Q: The target is a DUF7662 domain-containing protein from Alphaproteobacteria: MPDYDALRDYLKRQTRPELMLSLDEIEELIGDSLPRASHRASWWDSLRSPQEKMPQREACLAAGYVATRMPDGKGVRFRRLKPER

The starting antibody Fv is: VH: QVQLVQSGAEVKKPGASVKLSCKASGYDSTLRVINWVRQAPGQGLEWIGRIVPRLDFPSYAQKFQGRATLTADESTSTAYMELSSLRSEDTAVYFCARTVKGEDGIWLGYWGQGTLVTVSS VL: DIQMTQSPSSLSASVGDRVTITCRASQSIGNYLNWYQQKPGKAPKLLIYAASSLKSGVPSRFSGSGSGTDFTLTISSLQPEDFATYYCQQLYSTRWTFGQGTKVEIK

How does it sit?

A: All structures and outcomes here are computed, not measured. Numbering is sequential along each chain, and binder residues carry VH or VL. VH L55 and F57 cover a helical patch around target Y10 and L29, while VH R54 and K101 pair with nearby acids. VH I106 and VL Y32 meet the target's G31–D32 loop.

Q: The first step is VH L55S+F57N with VL S93T+T94K. The VH pair covers target Y10 and L29, and the VL pair grazes target D3. What happens?

A: Predicted binding is much weaker. The pose shifts: VH S55 hydrogen-bonds to target L29's backbone and VL K94 meets target D3, but neither new VH residue reaches target Y10. Small polar groups probably cover this patch poorly.

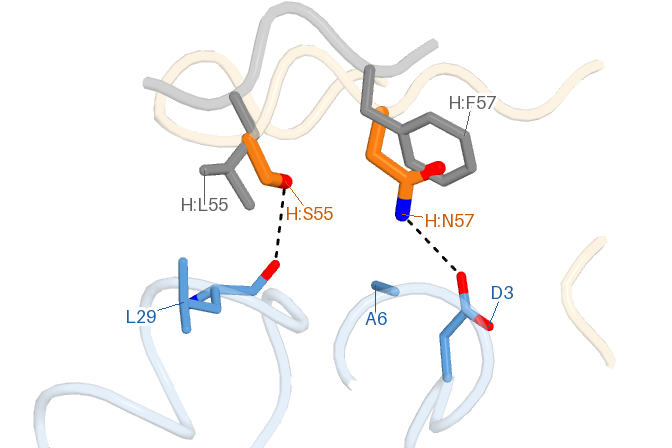
VH L55S+F57N near target D3, A6 and L29, with the old binder laid onto the new pose, old side chains gray, new ones orange and target residues blue. In every panel, a dashed line is a polar contact in that particular model; the text goes by what most predictions agree on, which may be fewer bonds.

Q: What about VH R32Y+F57E+P58E+K101L? VH F57 covers the patch, K101 pairs with target E27, and R32 and P58 brush target E28 and R13.

A: It is far less likely to bind, by the model, and no reliable pose emerges. Adding acids and removing bases plausibly clashes with this acidic surface.

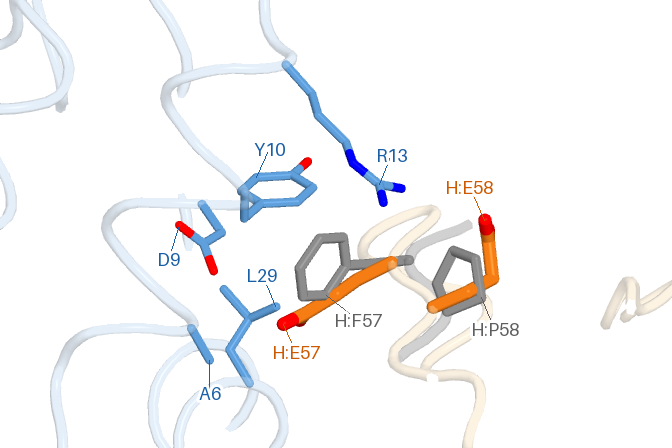
VH F57E+P58E laid onto the earlier pose, near target Y10, R13 and L29.

Q: And VH V33F+R54W with VL S93D+T94V? VH V33 rests on target E28, VH R54 pairs with target D24 and E28, and the VL pair skims target D3.

A: This is predicted to be very harmful, leaving the placement uncertain. Tryptophan cannot form arginine's salt bridges, which may contribute.

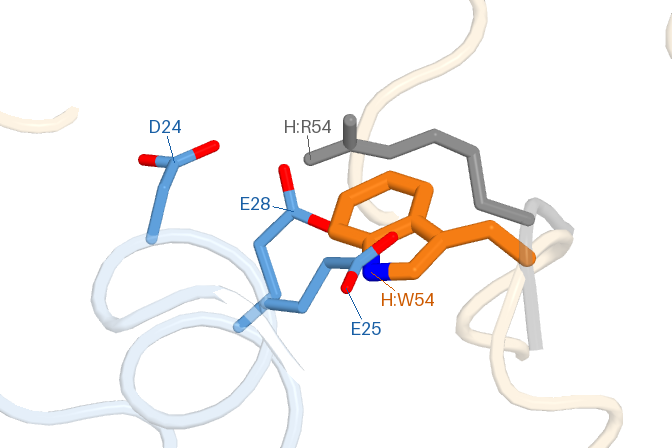
VH R54W laid onto the earlier pose, near target D24, E25 and E28.

Q: Next is VH R32P+L55F+F57V+I106T. VH R32 grazes target E28, L55 and F57 cover the patch, and I106 lies against target G31 and D32.

A: That is expected to reduce affinity sharply. VH F55 and V57 still reach target Y10 and L29, but the pose moves, and VH T106 and VL Y32 lose the loop. Covering the patch alone seems insufficient.

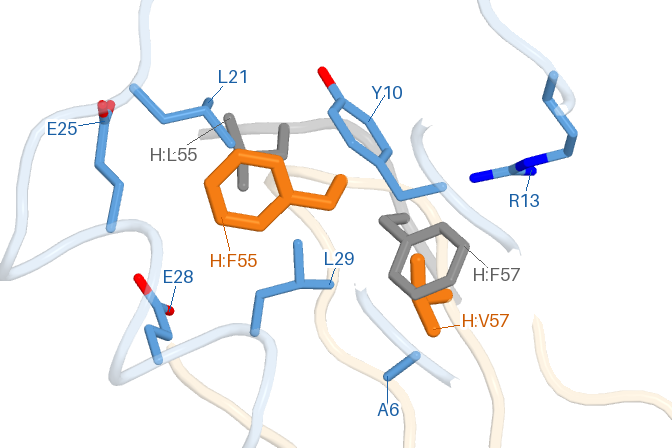
VH L55F+F57V near target Y10, R13, E25 and L29.

Q: How does VH V52A+F57Y fare? The valine touches target E28, and the phenylalanine target D9, Y10, R13 and L29.

A: Predicted binding is far weaker, with no dependable pose. Alanine may leave a gap, or the added hydroxyl may fit badly.

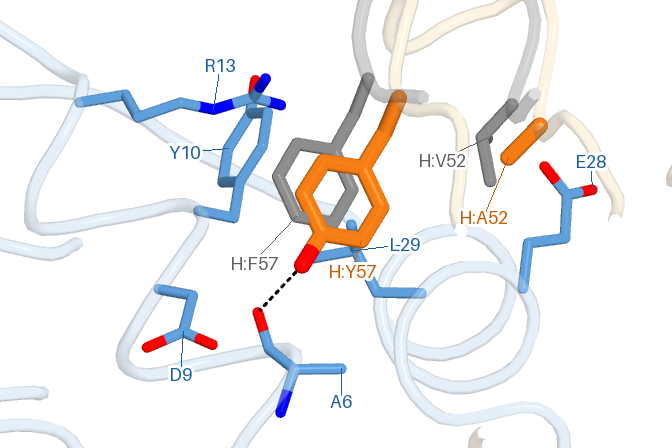
VH V52A+F57Y near target Y10, R13, E28 and L29.

Q: Consider VH V33K+R50N+F57I with VL Y32I. VH V33 meets target E28 and VH F57 the patch, while VH R50 and VL Y32 hydrogen-bond to target L29's backbone and D32, respectively.

A: The model makes it much less likely to bind and cannot place it confidently. Asparagine is short and isoleucine has no hydroxyl, so both hydrogen bonds are probably lost.

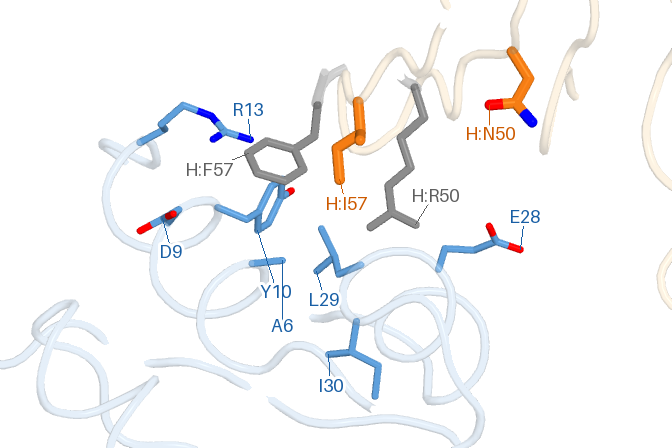
VH R50N+F57I near target Y10, E28, L29 and I30.

Q: What of VH R50Y+V52W+F57Y+I106S? The originals contact target L29's backbone, E28, the patch and the loop, respectively.

A: The set is predicted to be very harmful, and the pose is unresolved. The larger aromatics could crowd target E28 and L29.

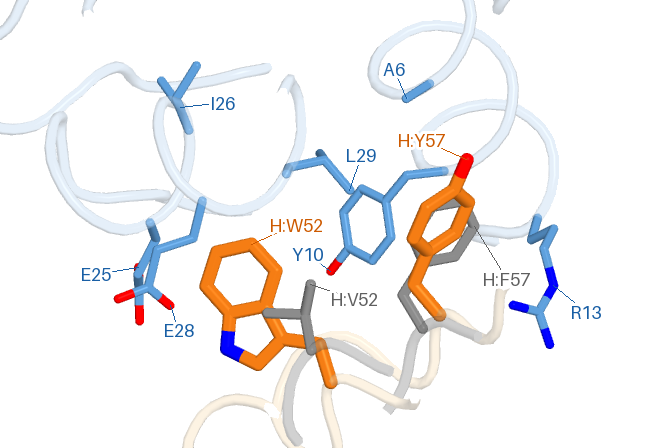
VH V52W+F57Y near target Y10, E25, E28 and L29.

Q: Then VH F57L+P58E+I106N with VL T94N? VH F57 and I106 cover the patch and loop, VH P58 brushes target R13, and VL T94 grazes target D3, A6 and I30.

A: It is expected to reduce affinity greatly. With no trustworthy pose, the cause is unclear.

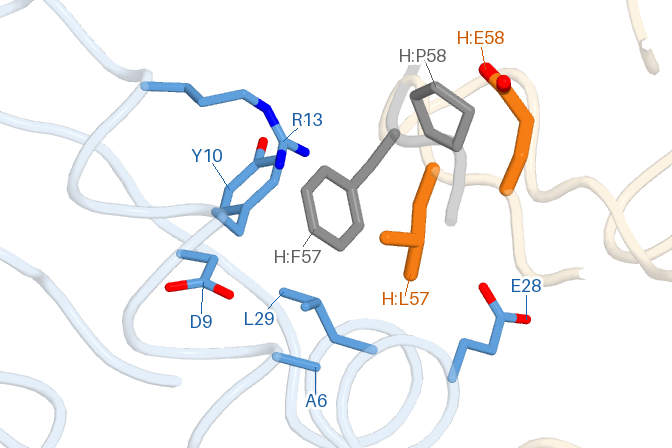
VH F57L+P58E near target D9, Y10, R13 and L29.

Q: And VH W107F with VL Y92V? The tryptophan has no steady target contact, and the tyrosine only skims target D3.

A: Predicted binding is stronger, making this the best design so far. Neither new residue holds a target contact, but VH R32 gains a salt bridge with target E28, and VL S93 settles against target D3. Smaller side chains may let the loops seat better.

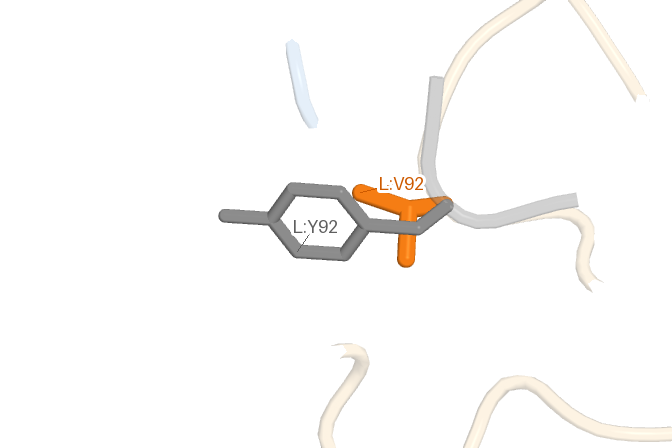
VL Y92V, with no target residue near enough to draw.

Q: On that background, what about VH V52R+R54Y+F57E+K101I? VH V52 touches target E28, F57 covers the patch, and R54 and K101 pair with target E28 and E27.

A: Binding is far less likely, by the model, with no convincing pose. Removing both salt-bridging residues and putting charge on the patch are plausible causes.

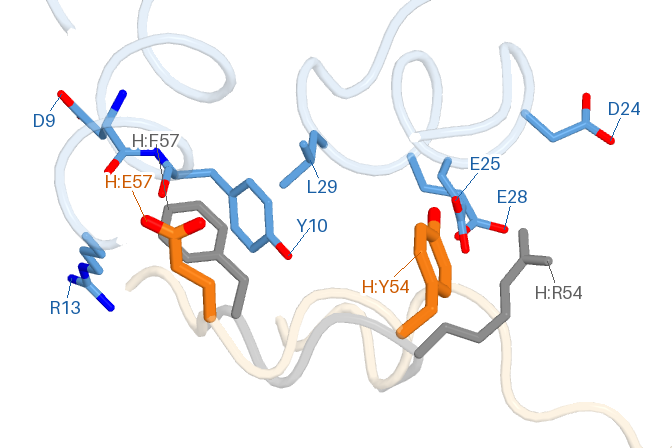
VH R54Y+F57E laid onto the earlier pose, near target Y10, E25, E28 and L29.

Q: Now take VH F57N+I106S with VL Y32H+S93N. The old residues contact the patch and target G31, D32 and D3, respectively.

A: This is predicted to be harmful. VH N57 keeps target Y10 and L29 but loses D9 and R13, and VL N93 keeps target D3. VH S106 lets go and VL H32 scarcely reaches target D32, suggesting a looser hold on the loop.

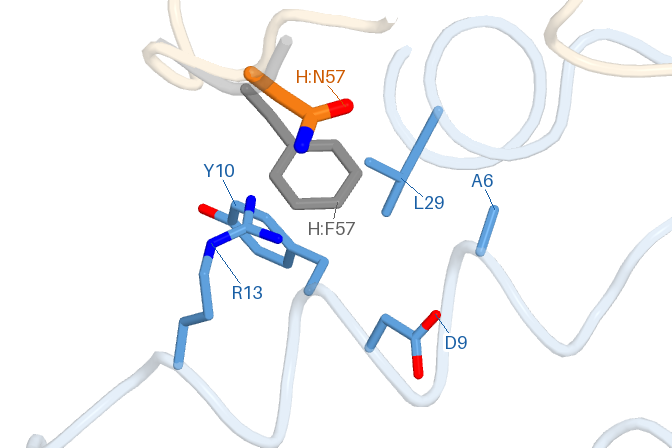
VH F57N near target D9, Y10, R13 and L29.

Q: What follows from VH R54F+L55E+F57L with VL S93N? VH R54 pairs with target E28, L55 and F57 cover the patch, and VL S93 touches target D3.

A: Predicted binding is much weaker, and the placement is doubtful. A salt bridge goes, and glutamate would probably sit unfavorably beside target E25 and L29.

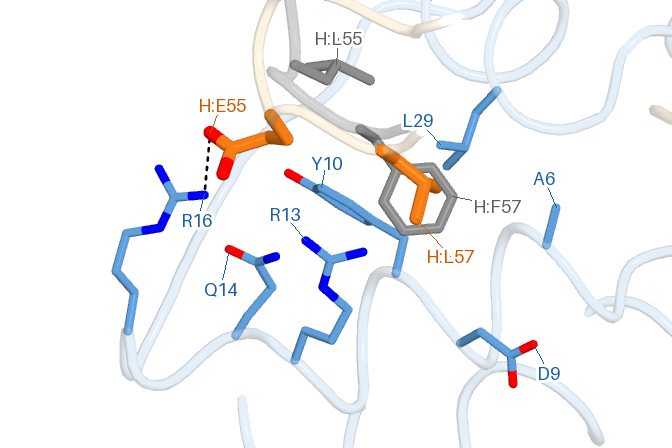
VH L55E+F57L near target Y10, R13 and L29.

Q: How about VH R32K+F57M+P58A with VL S93K? VH R32 pairs with target E28, F57 covers the patch, P58 brushes target R13, and VL S93 touches target D3.

A: Together they are expected to enhance affinity, and this becomes the best design so far. VH M57 keeps target Y10, R13 and L29, though VH K32 loses the salt bridge and VH A58 makes no steady contact. VL L91 and K93 form backbone hydrogen bonds with target M1, and VL Y32 and V92 pack against it. That new hold may explain the gain, but no single change can take the credit.

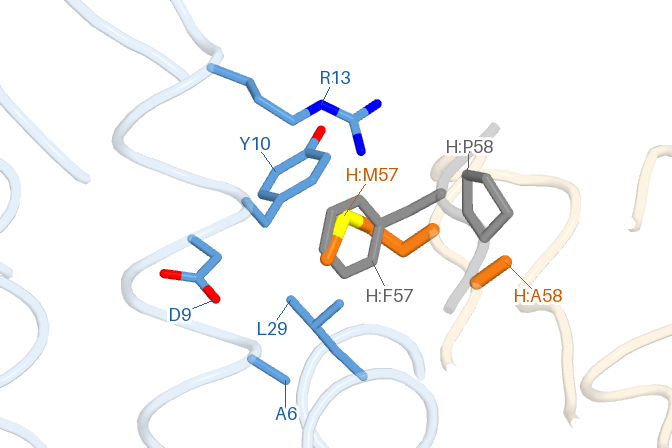
VH F57M+P58A near target Y10, R13 and L29.

Q: From there, what does VH K32N+V52L do? The lysine grazes target E28, and the valine rests on it.

A: It is predicted to be very harmful. VH N32 still grazes target E28 and VH L52 adds target L29, while VH M57 loses target R13. These modest differences do not readily explain so large a drop.

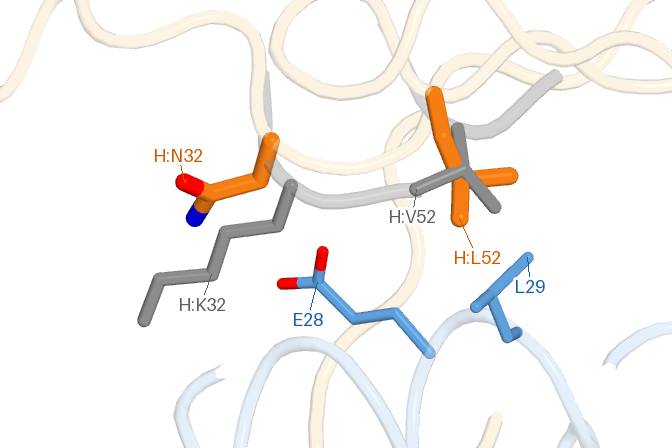
VH K32N+V52L near target E28 and L29.

Q: And VH V33H+R50H with VL I29W+K93R? VH V33 touches target E28, VH R50 bonds to the backbone of target E28 and L29, VL I29 skims target M1, and VL K93 holds target M1 and D3.

A: Predicted binding is far weaker. The pose shifts, and VH H50 bonds only to target E28. VL R93 pairs with target D32 instead, while VH M57 leaves target Y10 and R13 and VH K101 loses target E27. The new contacts apparently cannot replace the old.

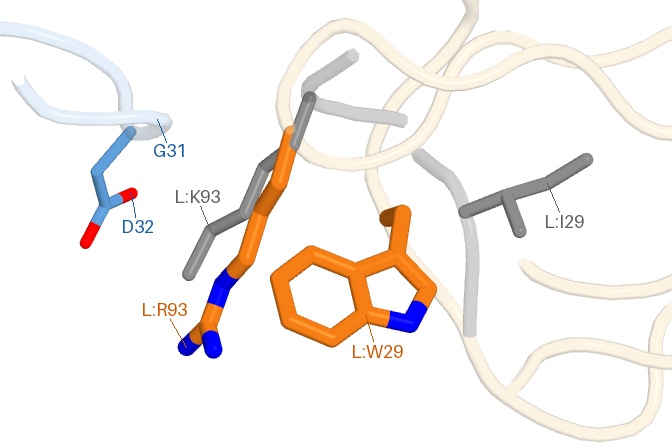
VL I29W+K93R near target G31 and D32, with the old binder laid onto the new pose.

Q: Which design is best overall?

A: The one carrying VH R32K+F57M+P58A+W107F and VL Y92V+S93K: VH: QVQLVQSGAEVKKPGASVKLSCKASGYDSTLKVINWVRQAPGQGLEWIGRIVPRLDMASYAQKFQGRATLTADESTSTAYMELSSLRSEDTAVYFCARTVKGEDGIFLGYWGQGTLVTVSS VL: DIQMTQSPSSLSASVGDRVTITCRASQSIGNYLNWYQQKPGKAPKLLIYAASSLKSGVPSRFSGSGSGTDFTLTISSLQPEDFATYYCQQLVKTRWTFGQGTKVEIK

Its predicted binding is much stronger than the start's, with a confidently modelled interface.

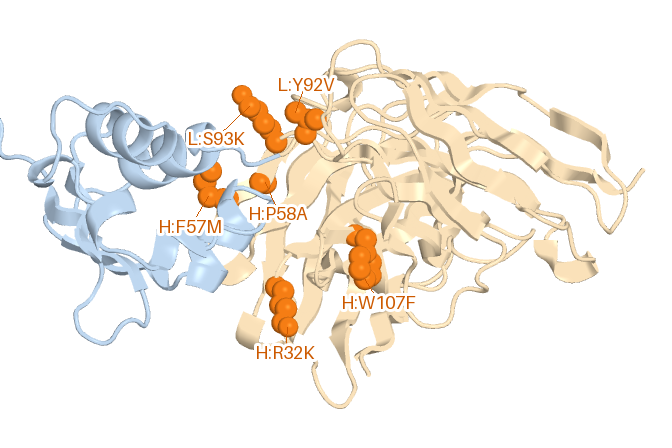
The final complex, target pale blue and binder pale orange, with changed side chains as orange spheres.

Q: What does this target want from a binder?

A: The predictions favor nonpolar cover over target Y10 and L29, supplied by VH L55 and M57. They favor compact valines at VH 33 and 52 against target E28, VH R50 bonding to the adjacent backbone, and positive charges at VH 54 and 101, finally paired with target E25 and E27. VH I106 and VL Y32 hold the target's G31–D32 loop, while VL residues 91–94 grip target M1 and D3, largely through backbone bonds.

They disfavor acids or small polar groups on the patch, extra bulk beside target E28, and losing the hydrogen bonds or loop contacts. Every step combines changes, so each preference remains an inference.